Fitting a minibinder to a Sphingomonas aldehyde-activating protein

A phenylalanine, the second of an adjacent pair, sat on a helix near the C-terminus of our target, an aldehyde-activating protein from Sphingomonas. Around it lay strands and loops bearing a mix of greasy and charged side chains. The binder was a helical miniprotein of 73 residues.

Target sequence, possibly one domain of the protein: MTVSGGCRCGACRYEVALDAVTAVYCCHCTDCQRWTGSAFSEQAVVPAGAITAAGPVIDYTLATPSGRQSHQYACGTCHARLWNVSSLRPDLAIIRAGTLDENRSLEPRAHIWVRSKQPWIVLDEDVPQWPEGPDLEGFFAALSR

Starting binder: GASREELIRRARRAFAGLDPEALEELIRRLEEPPDDPRARYRAYMAALFLIYGIEEGEDPEALRRFFRAFVRQ

Predicted complex (target, then binder):
């Protein structure tokens, strides 16, 4: 079995060679707010090599402040962002969780960059939070629960 | 991209001598995936974290703590 998703218009579809994606996290940084046009970005981490896609997927590449590249994969027709890959960690893909076909049971296991969180959002106290970027050990431990 | 076999190869290279018992348990979970989808996803994520932690020069003690915690789950 595989996990599947796609864009808003139906032109792009993807599959992830995993039985399930069981963890998501929210990034509350201002870049994620601007990129999504929303209060935060809900994201899932998968192996980049596990993604296969069909349709007019485009690579919209951004330079990061560190001089690395962020490859933003989106639908060329409707511009829905599907996943991104940083050149820093090329084996990891970050899926925008709202594009997953089955996403209603996914609850955040972590919140990062909460120092720029919209003030009206109330977070579950039992879910780990980081004011800015998380330490790797704590972050993957939270996503692994 | 990272197939299961590639993750296993990278894990063996990255963790040689770090914690042999925990390494073999991670490999076992990748080679013989459990029925539980959460456990399978967790094993893939643990392998990726450990590989990138070593490549990015994370503190070896932090890696050992994570490794031991992962195996005990």
């Amino acid at each position: 079995m595989t996990v599947s998703g796609g864009c808003r218009c139906g032109a792009c579809r993807y599959e992830v060679a995993l039985d399930a994606v069981t963890a998501v996290y929210c990034c509350h940084c201002t870049d994620c707010q601007r990129w999504t046009g929303s209060a935060f970005s809900e994201q899932a981490v998968v192996p980049a090599g596990a993604i296969t896609a069909a349709g007019p997927v485009i690579d919209y590449t951004l330079a990061t402040p560190s001089g690395r590249q962020s490859h933003q994969y989106a639908c060329g027709t409707c511009h829905a962002r599907l996943w991104n890959v940083s050149s820093l960690r090329p084996d990891l893909a970050i899926i925008r969780a709202g594009t997953l076909d089955e996403n209603r049971s996914l609850e955040p296991r972590a919140h990062i960059w909460v120092r720029s969180k919209q003030p009206w959002i109330v977070l579950d106290e039992d879910v780990p939070q980081w004011p800015e970027g998380p330490d790797l050990e704590g972050f993957f431990a939270a996503l692994s629960r | 991209g990272a197939s299961r076999e590639e993750l296993i190869r990278r894990a063996r290279r990255a963790f040689a001598g770090l914690d042999p018992e925990a390494l073999e348990e991670l490999i076992r979970r990748l080679e013989e995936p459990p029925d539980d989808p959460r456990a399978r996803y967790r094993a893939y994520m643990a392998a990726l974290f450990l590989i990138y932690g070593i490549e990015e020069g994370e503190d070896p003690e932090a890696l050992r703590r994570f490794f031991r915690a992962f195996v005990r789950q």

Every structure and every rise or fall in binding described here was computed, and none was checked by experiment. Each variant carried one or two swaps in the binder and was compared with the parent sequence, the best design up to that point. The first parent had no reliably modelled position on the target.

1. The pair p.Ala2Pro + p.Arg38Lys was expected to weaken the complex. Proline stiffened the binder's N-terminal loop, while lysine kept a positive charge on its third helix but offered fewer hydrogen-bond donors than arginine. Neither parent nor variant could be placed on the target with confidence, so contacts could not explain the decline. The parent sequence stayed.

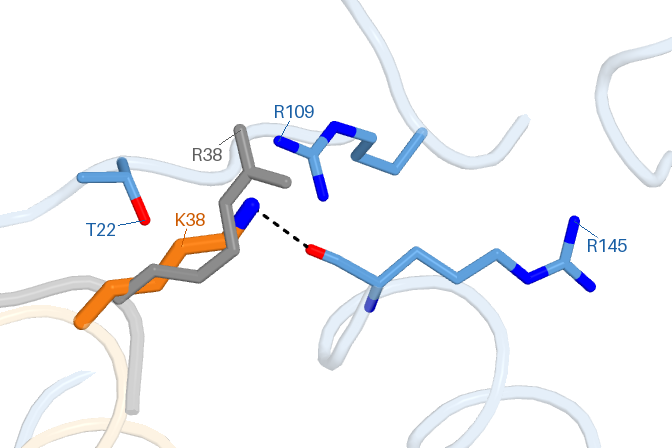
The p.Arg38Lys swap near target Thr22, Arg109 and Arg145, with the old side chain in gray, the new one in orange and target residues in blue. Only one of the repeated predictions is pictured each time, with dashes for its possible hydrogen bonds; the text goes by what most predictions agree on, which may be fewer bonds.

2. For p.Ala2Val + p.Tyr41Phe, predicted affinity was compromised. Valine added branched bulk to the binder's opening loop, and phenylalanine kept the aromatic ring on the third helix while dropping its hydroxyl. The binding mode remained uncertain, leaving no grounds to blame one swap over the other, and both were discarded.

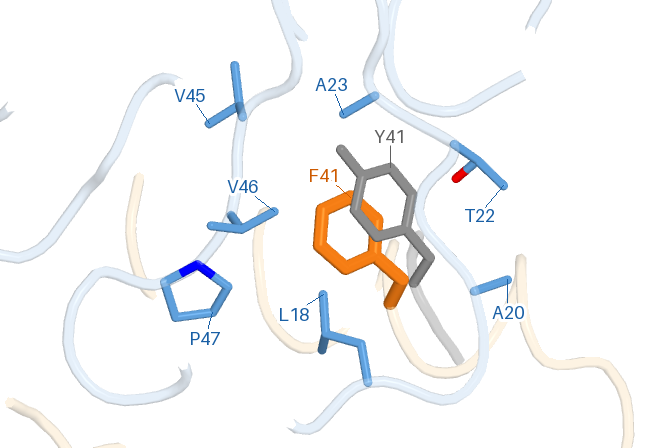
The p.Tyr41Phe swap with target Leu18, Ala20, Thr22, Ala23 and Val45 to Pro47.

3. With p.Arg10Lys + p.Phe49Lys, computed binding stayed about where it was. The swap on the binder's first helix conserved charge, but the one on the third turned a hydrophobic ring into a flexible cation. With no dependable docking before or after, this indifference said little about what either position preferred. The parent was kept.

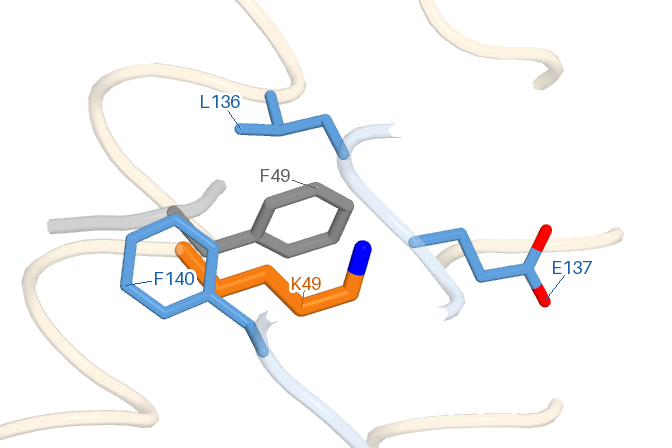
The p.Phe49Lys swap beside target Leu136, Glu137 and Phe140.

4. Swapping in p.Arg10Gln + p.Tyr41Gly was predicted to loosen the complex. The binder lost a charge from its first helix and an entire side chain from its third. Glycine tends to destabilize helices, which may have contributed, but there was still no trustworthy interface to inspect. Neither swap went forward.

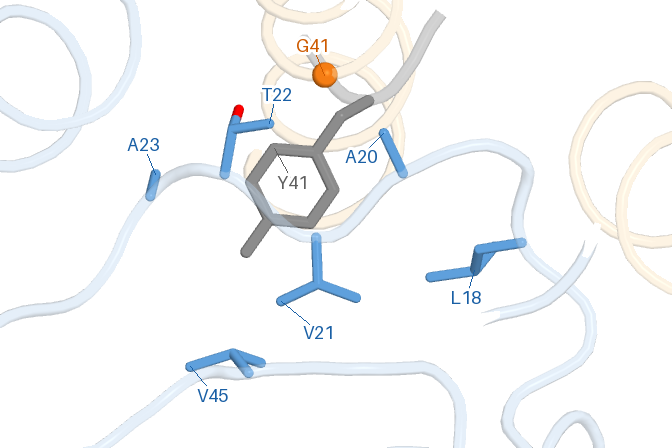
The p.Tyr41Gly swap with target Leu18, Ala20 to Ala23 and Val45.

5. The modelled affinity of p.Pro37Ser + p.Arg38Leu was essentially unaltered. These neighbours lay at the start of the binder's third helix, where serine relaxed the backbone and leucine replaced a charge with a greasy group. The binder again found no convincing seat on the target, and the starting design remained the parent.

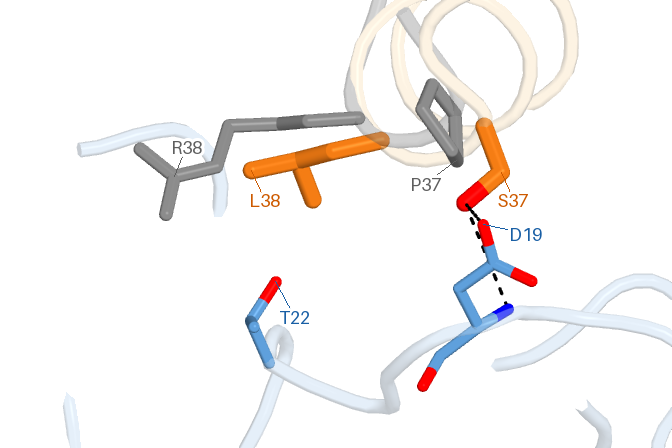
The p.Pro37Ser + p.Arg38Leu swaps near target Asp19 and Thr22, with the old binder laid onto the new pose.

6. Predicted binding went up with p.Phe66Leu + p.Phe67Leu. For the first time the binder took a well-defined position, with Leu66 on its fourth helix resting against target Leu136 and Phe140. Binder Leu67 had no lasting contact with the target. The smaller leucines may have fitted this hydrophobic patch better or let the binder's own helices settle, though their separate effects were unknown. This variant became the parent sequence.

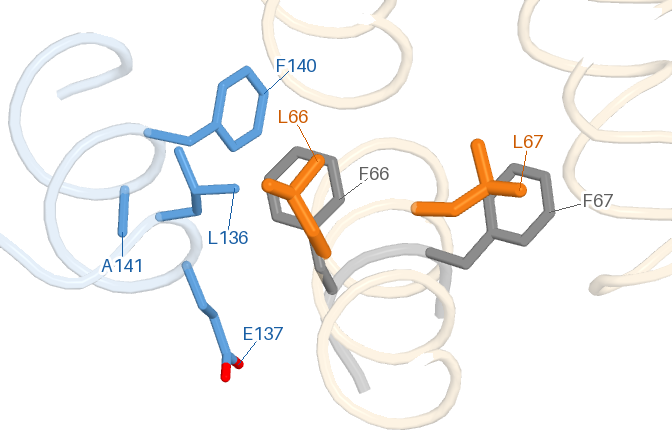
The p.Phe66Leu + p.Phe67Leu swaps with target Leu136, Glu137, Phe140 and Ala141.

7. The combination p.Tyr41His + p.Glu56Leu was expected to weaken the complex severely. In the parent, binder Tyr41 lay against target Leu18, Val21, Thr22 and Ala23 and hydrogen-bonded to the backbone of target Val45, while binder Glu56 formed a salt bridge with target Arg89. The variant could no longer be placed reliably. Histidine probably filled less of the tyrosine's space, and leucine could not pair with arginine, so either might have done the damage. Both were rejected.

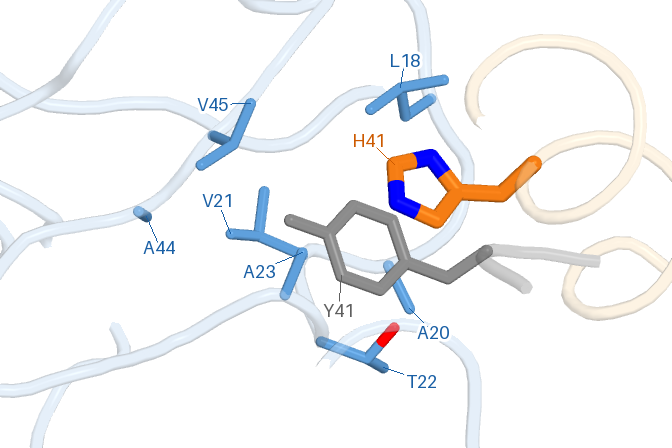
The p.Tyr41His swap among target Leu18, Ala20 to Ala23, Ala44 and Val45.

8. For p.Ala2Ser + p.Glu56Asp, predicted affinity was much the same. Binder residue 2 made no persistent contact as either alanine or serine. Asp56, although shorter than glutamate, preserved the salt bridge to target Arg89. Binder Met45 also picked up a contact with target Ser144, to no evident benefit, and the parent was retained.

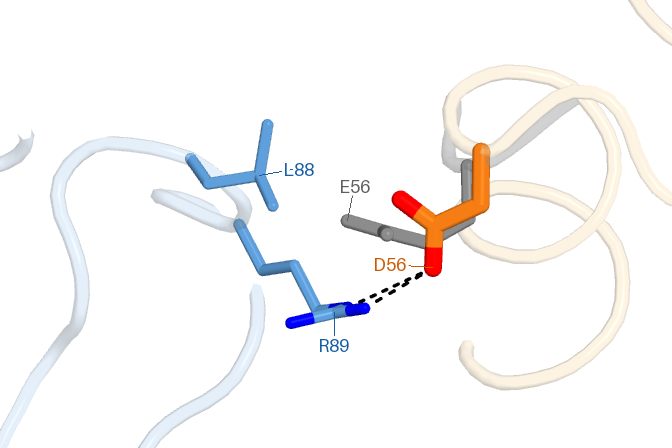
The p.Glu56Asp swap next to target Leu88 and Arg89.

9. With p.Arg38Thr + p.Tyr41Gln, modelled binding fell sharply. Binder Arg38 had leaned on target Arg145 and hydrogen-bonded to its backbone, despite lying near the like charge of target Arg109. Threonine presumably lacked the reach for this, and glutamine, though able to hydrogen-bond, lacked the flat ring that Tyr41 laid against the target. The well-defined binding mode disappeared, and the pair was dropped.

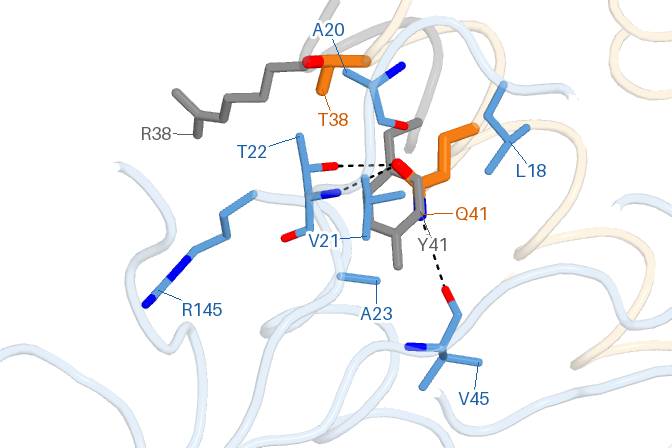
The p.Arg38Thr + p.Tyr41Gln swaps with target Leu18, Ala20 to Ala23, Val45 and Arg145.

10. On its own, p.Glu56Asp was expected to leave the complex about as strong as before. The salt bridge to target Arg89 survived again. This agreed with variant 8 and suggested that an acid of either length could serve here, plausibly because arginine is flexible enough to meet both. The parent kept its glutamate.

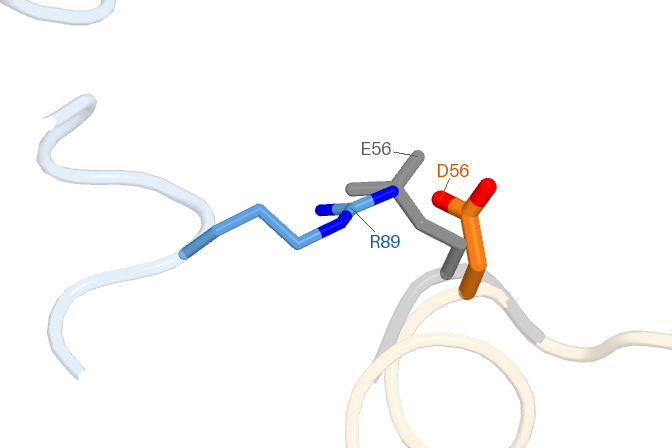
The p.Glu56Asp swap facing target Arg89.

11. Computed affinity was reduced for p.Arg38Ala + p.Phe49Leu. Binder Phe49 had nestled against target Val45, Phe139, Phe140 and Leu143, a hydrophobic cluster well suited to an aromatic ring. Leucine offered less surface, and alanine could not reproduce Arg38's side-chain reach toward target Arg145. The docking became uncertain, with neither swap singled out as the cause, and the parent stood.

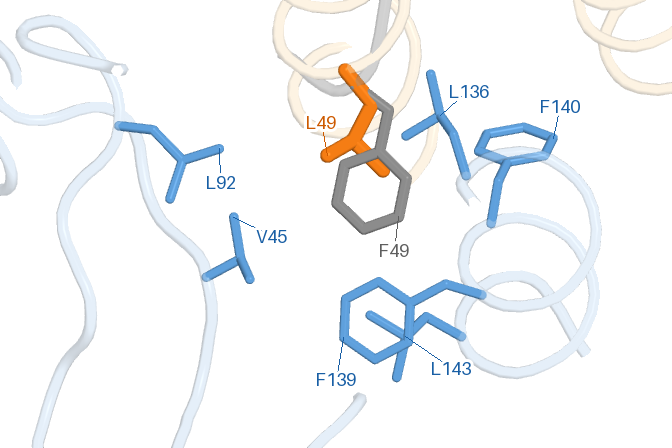
The p.Phe49Leu swap with target Val45, Leu92, Leu136, Phe139, Phe140 and Leu143.

12. Predicted binding went down with p.Phe70Met + p.Gln73Leu. Binder Phe70, on the fourth helix, had pressed against target Phe140, whereas the terminal Gln73 only grazed target Ser144. No reliable placement remained afterward. Trading a rigid ring for flexible methionine was a plausible cause, although losing the polar glutamine could also have mattered. Neither swap was kept.

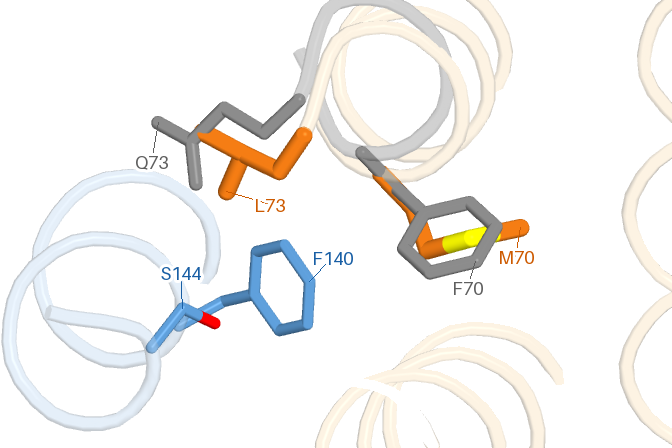
The p.Phe70Met + p.Gln73Leu swaps beside target Phe140 and Ser144.

13. The pair p.Tyr41Trp + p.Ala69Ile was expected to strengthen the complex. Binder Trp41 kept the hydrogen bond to the backbone of target Val45, but now spanned from target Ala20 and Ala23 across to Leu143 and Ser144. Binder Ile69 reached target Glu137, Phe140 and Ala141, where alanine had made no consistent contact. The whole binder shifted: its Arg38 and Arg42 gained hydrogen bonds to the backbone of target Leu143 and Ser144, respectively, and its Pro37 met target Asp19. In exchange, binder Arg40 lost its packing and salt bridge with Asp19, and binder Met45 left target Phe140. Both larger side chains seemed to fill spare room, and they entered the parent sequence together.

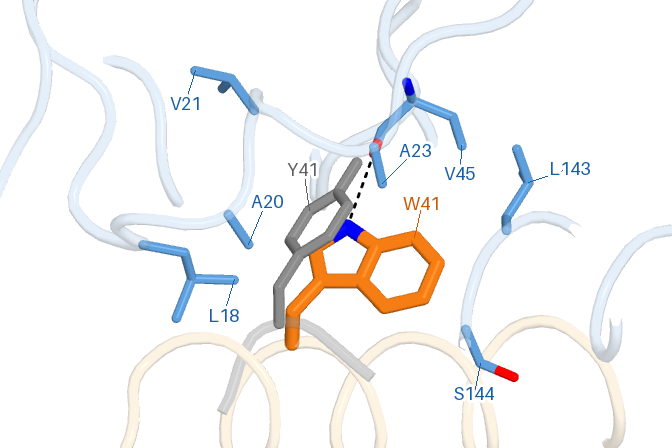
The p.Tyr41Trp swap with target Leu18, Ala20, Val21, Ala23, Val45, Leu143 and Ser144.

14. For p.Trp41Phe + p.Ile69Ala, predicted affinity was badly compromised. Binder Phe41 still touched target Ala20 and Ala23, but it missed Leu143 and Ser144 and, with no donor in its ring, lost the bond to the target's Val45 backbone. Binder Ala69 merely brushed target Glu137. Hydrogen bonds from binder Arg38 to target Leu143 and binder Gln73 to target Ser144 also vanished, as did binder Met45's contact with target Val46. Shrinking both residues apparently loosened the wider interface, so Trp41 and Ile69 stayed.

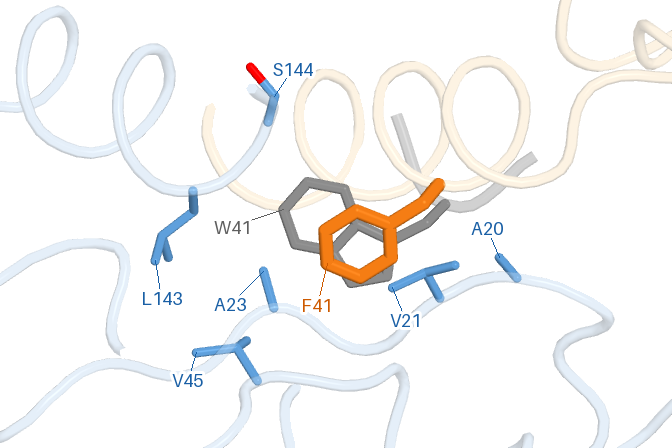
The p.Trp41Phe swap with target Ala20, Val21, Ala23, Val45, Leu143 and Ser144.

15. With p.Arg40Leu alone, modelled binding rose. Binder Arg40, without its salt bridge since the shift in variant 13, had only skimmed target Met1 and Leu18. Leucine settled properly against Leu18. Because this was a single swap, the gain could be assigned to it, most likely through replacing an idle charge with a hydrophobic partner for a hydrophobic neighbour. It was carried forward.

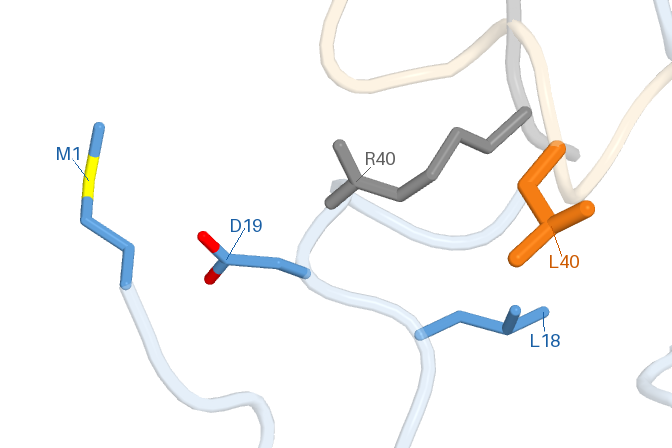
The p.Arg40Leu swap near target Met1, Leu18 and Asp19.

16. The swaps p.Phe15Ala + p.Glu24Arg were predicted to tighten the complex. These positions, on the binder's first and second helices, had no regular contact with the target before or after. The only interface change was that binder Leu66 let go of target Leu136, so contacts did not account for the gain. An effect on the binder's own packing or overall charge was possible. Both swaps joined the parent sequence.

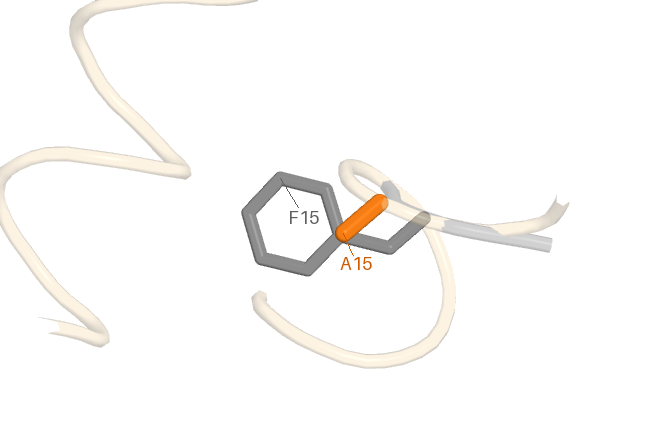
The p.Phe15Ala swap, with no target residue close enough to be drawn.

17. Computed affinity suffered heavily with p.Ala46Arg + p.Ala62Phe. Binder Ala46 had sat against target Phe140, and binder Ala62 had just reached target Glu137. With both enlarged, the binder had no dependable position. A long, charged arginine probably crowded the phenylalanine, though the new ring on the fourth helix might also have been too bulky. Both alanines were retained.

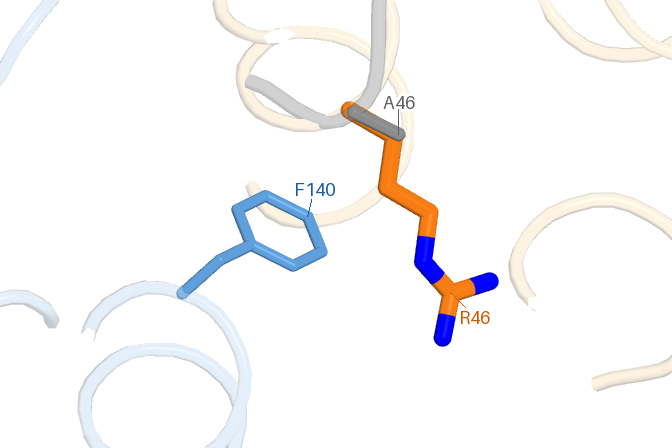
The p.Ala46Arg swap beside target Phe140.

18. With p.Trp41Val + p.Tyr44Leu, predicted binding dropped steeply. Binder Trp41 had by now been touching target Leu18, Ala20, Ala23, Leu143 and Ser144; valine held only Leu18 and lost the backbone hydrogen bond. Binder Leu44 kept Tyr44's contact with target Pro47 but not with Leu18. Binder Arg38 lost its bond to target Leu143, and binder Met45 parted from target Leu92. Some reshuffling of the fourth helix around target Leu136 and Glu137 did not compensate. The two rings seemed to cover ground that smaller aliphatic groups could not, and the parent stayed.

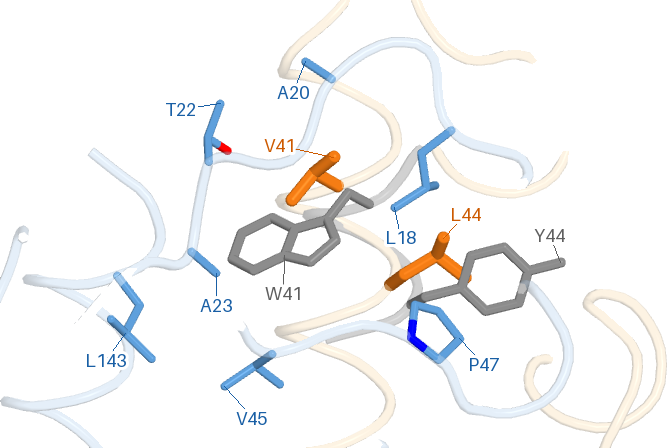
The p.Trp41Val + p.Tyr44Leu swaps with target Leu18, Ala20, Thr22, Ala23, Val45, Pro47 and Leu143.

19. The pair p.Arg38Thr + p.Leu66Phe was expected to weaken the complex greatly. Binder Arg38 had hydrogen-bonded to the backbone of target Leu143 and Arg145 and lain against Ser144, while threonine made no stable contact. Binder Phe66 touched target Leu136 and Phe140 in place of leucine's Glu137 and Phe140. Meanwhile binder Met45 and Ile69 both lost Phe140, Ile69 moved onto Glu137, and binder Arg65 stopped packing there. Lost hydrogen bonds, a ring that displaced its neighbours, or both could have explained the result. The variant was set aside.

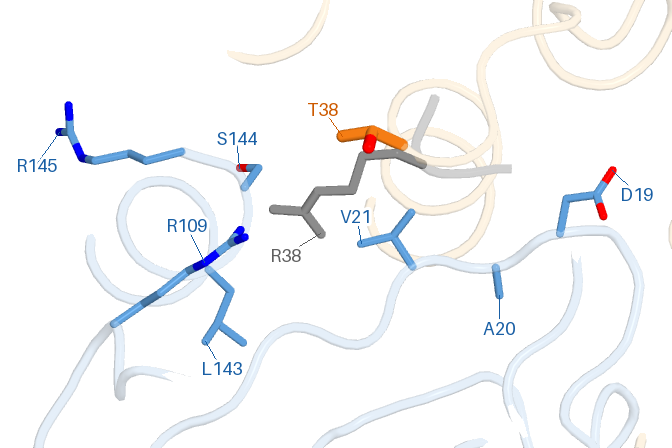
The p.Arg38Thr swap with target Asp19 to Val21, Arg109 and Leu143 to Arg145.

The best design overall was variant 16, carrying p.Phe15Ala + p.Glu24Arg + p.Arg40Leu + p.Tyr41Trp + p.Phe66Leu + p.Phe67Leu + p.Ala69Ile. It was predicted to bind far better than the start, through a confidently modelled interface.

Final binder: GASREELIRRARRAAAGLDPEALRELIRRLEEPPDDPRALWRAYMAALFLIYGIEEGEDPEALRRLLRIFVRQ

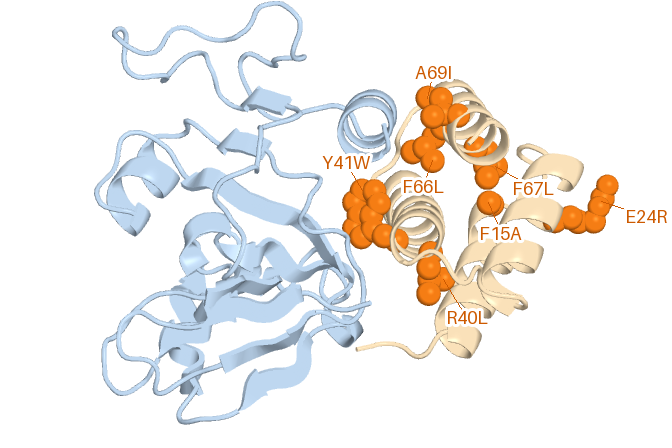
The whole final complex, with the target in pale blue, the binder in pale orange and side chains that differ from the start as orange spheres.

What did this target want? The predictions favored a close hydrophobic collar around its Phe140, supplied by binder Met45, Ala46, Phe49, Leu66, Ile69 and Phe70. The preferred sizes varied: small at 46, aromatic at 49 and 70, and medium aliphatic at 66 and 69. Most of this evidence came from paired swaps, so individual preferences remained inferences.

At binder position 41, the models favored a large ring with a hydrogen-bond donor, with tryptophan bridging the target's Leu18 to Ala23 loop and its C-terminal helix while bonding to its Val45 backbone. Beside it they favored leucine at 40 and tyrosine at 44 against target Leu18. Binder Leu48 and Tyr52 extended the modelled surface to target Leu92, although neither was varied.

Around the rim, the predictions favored long polar side chains. Binder Arg38, Arg42 and Gln73 bonded to the target backbone from Leu143 to Arg145, and either acid at binder position 56 paired with target Arg89. Binder Arg10 and Arg65 added salt bridges to target Asp91 and Glu137, respectively. Once the binder was seated, the variants predicted to fare worst were those that shortened Arg38, put a smaller residue at 41, or added bulk at 46 or 66 next to the target's Phe140.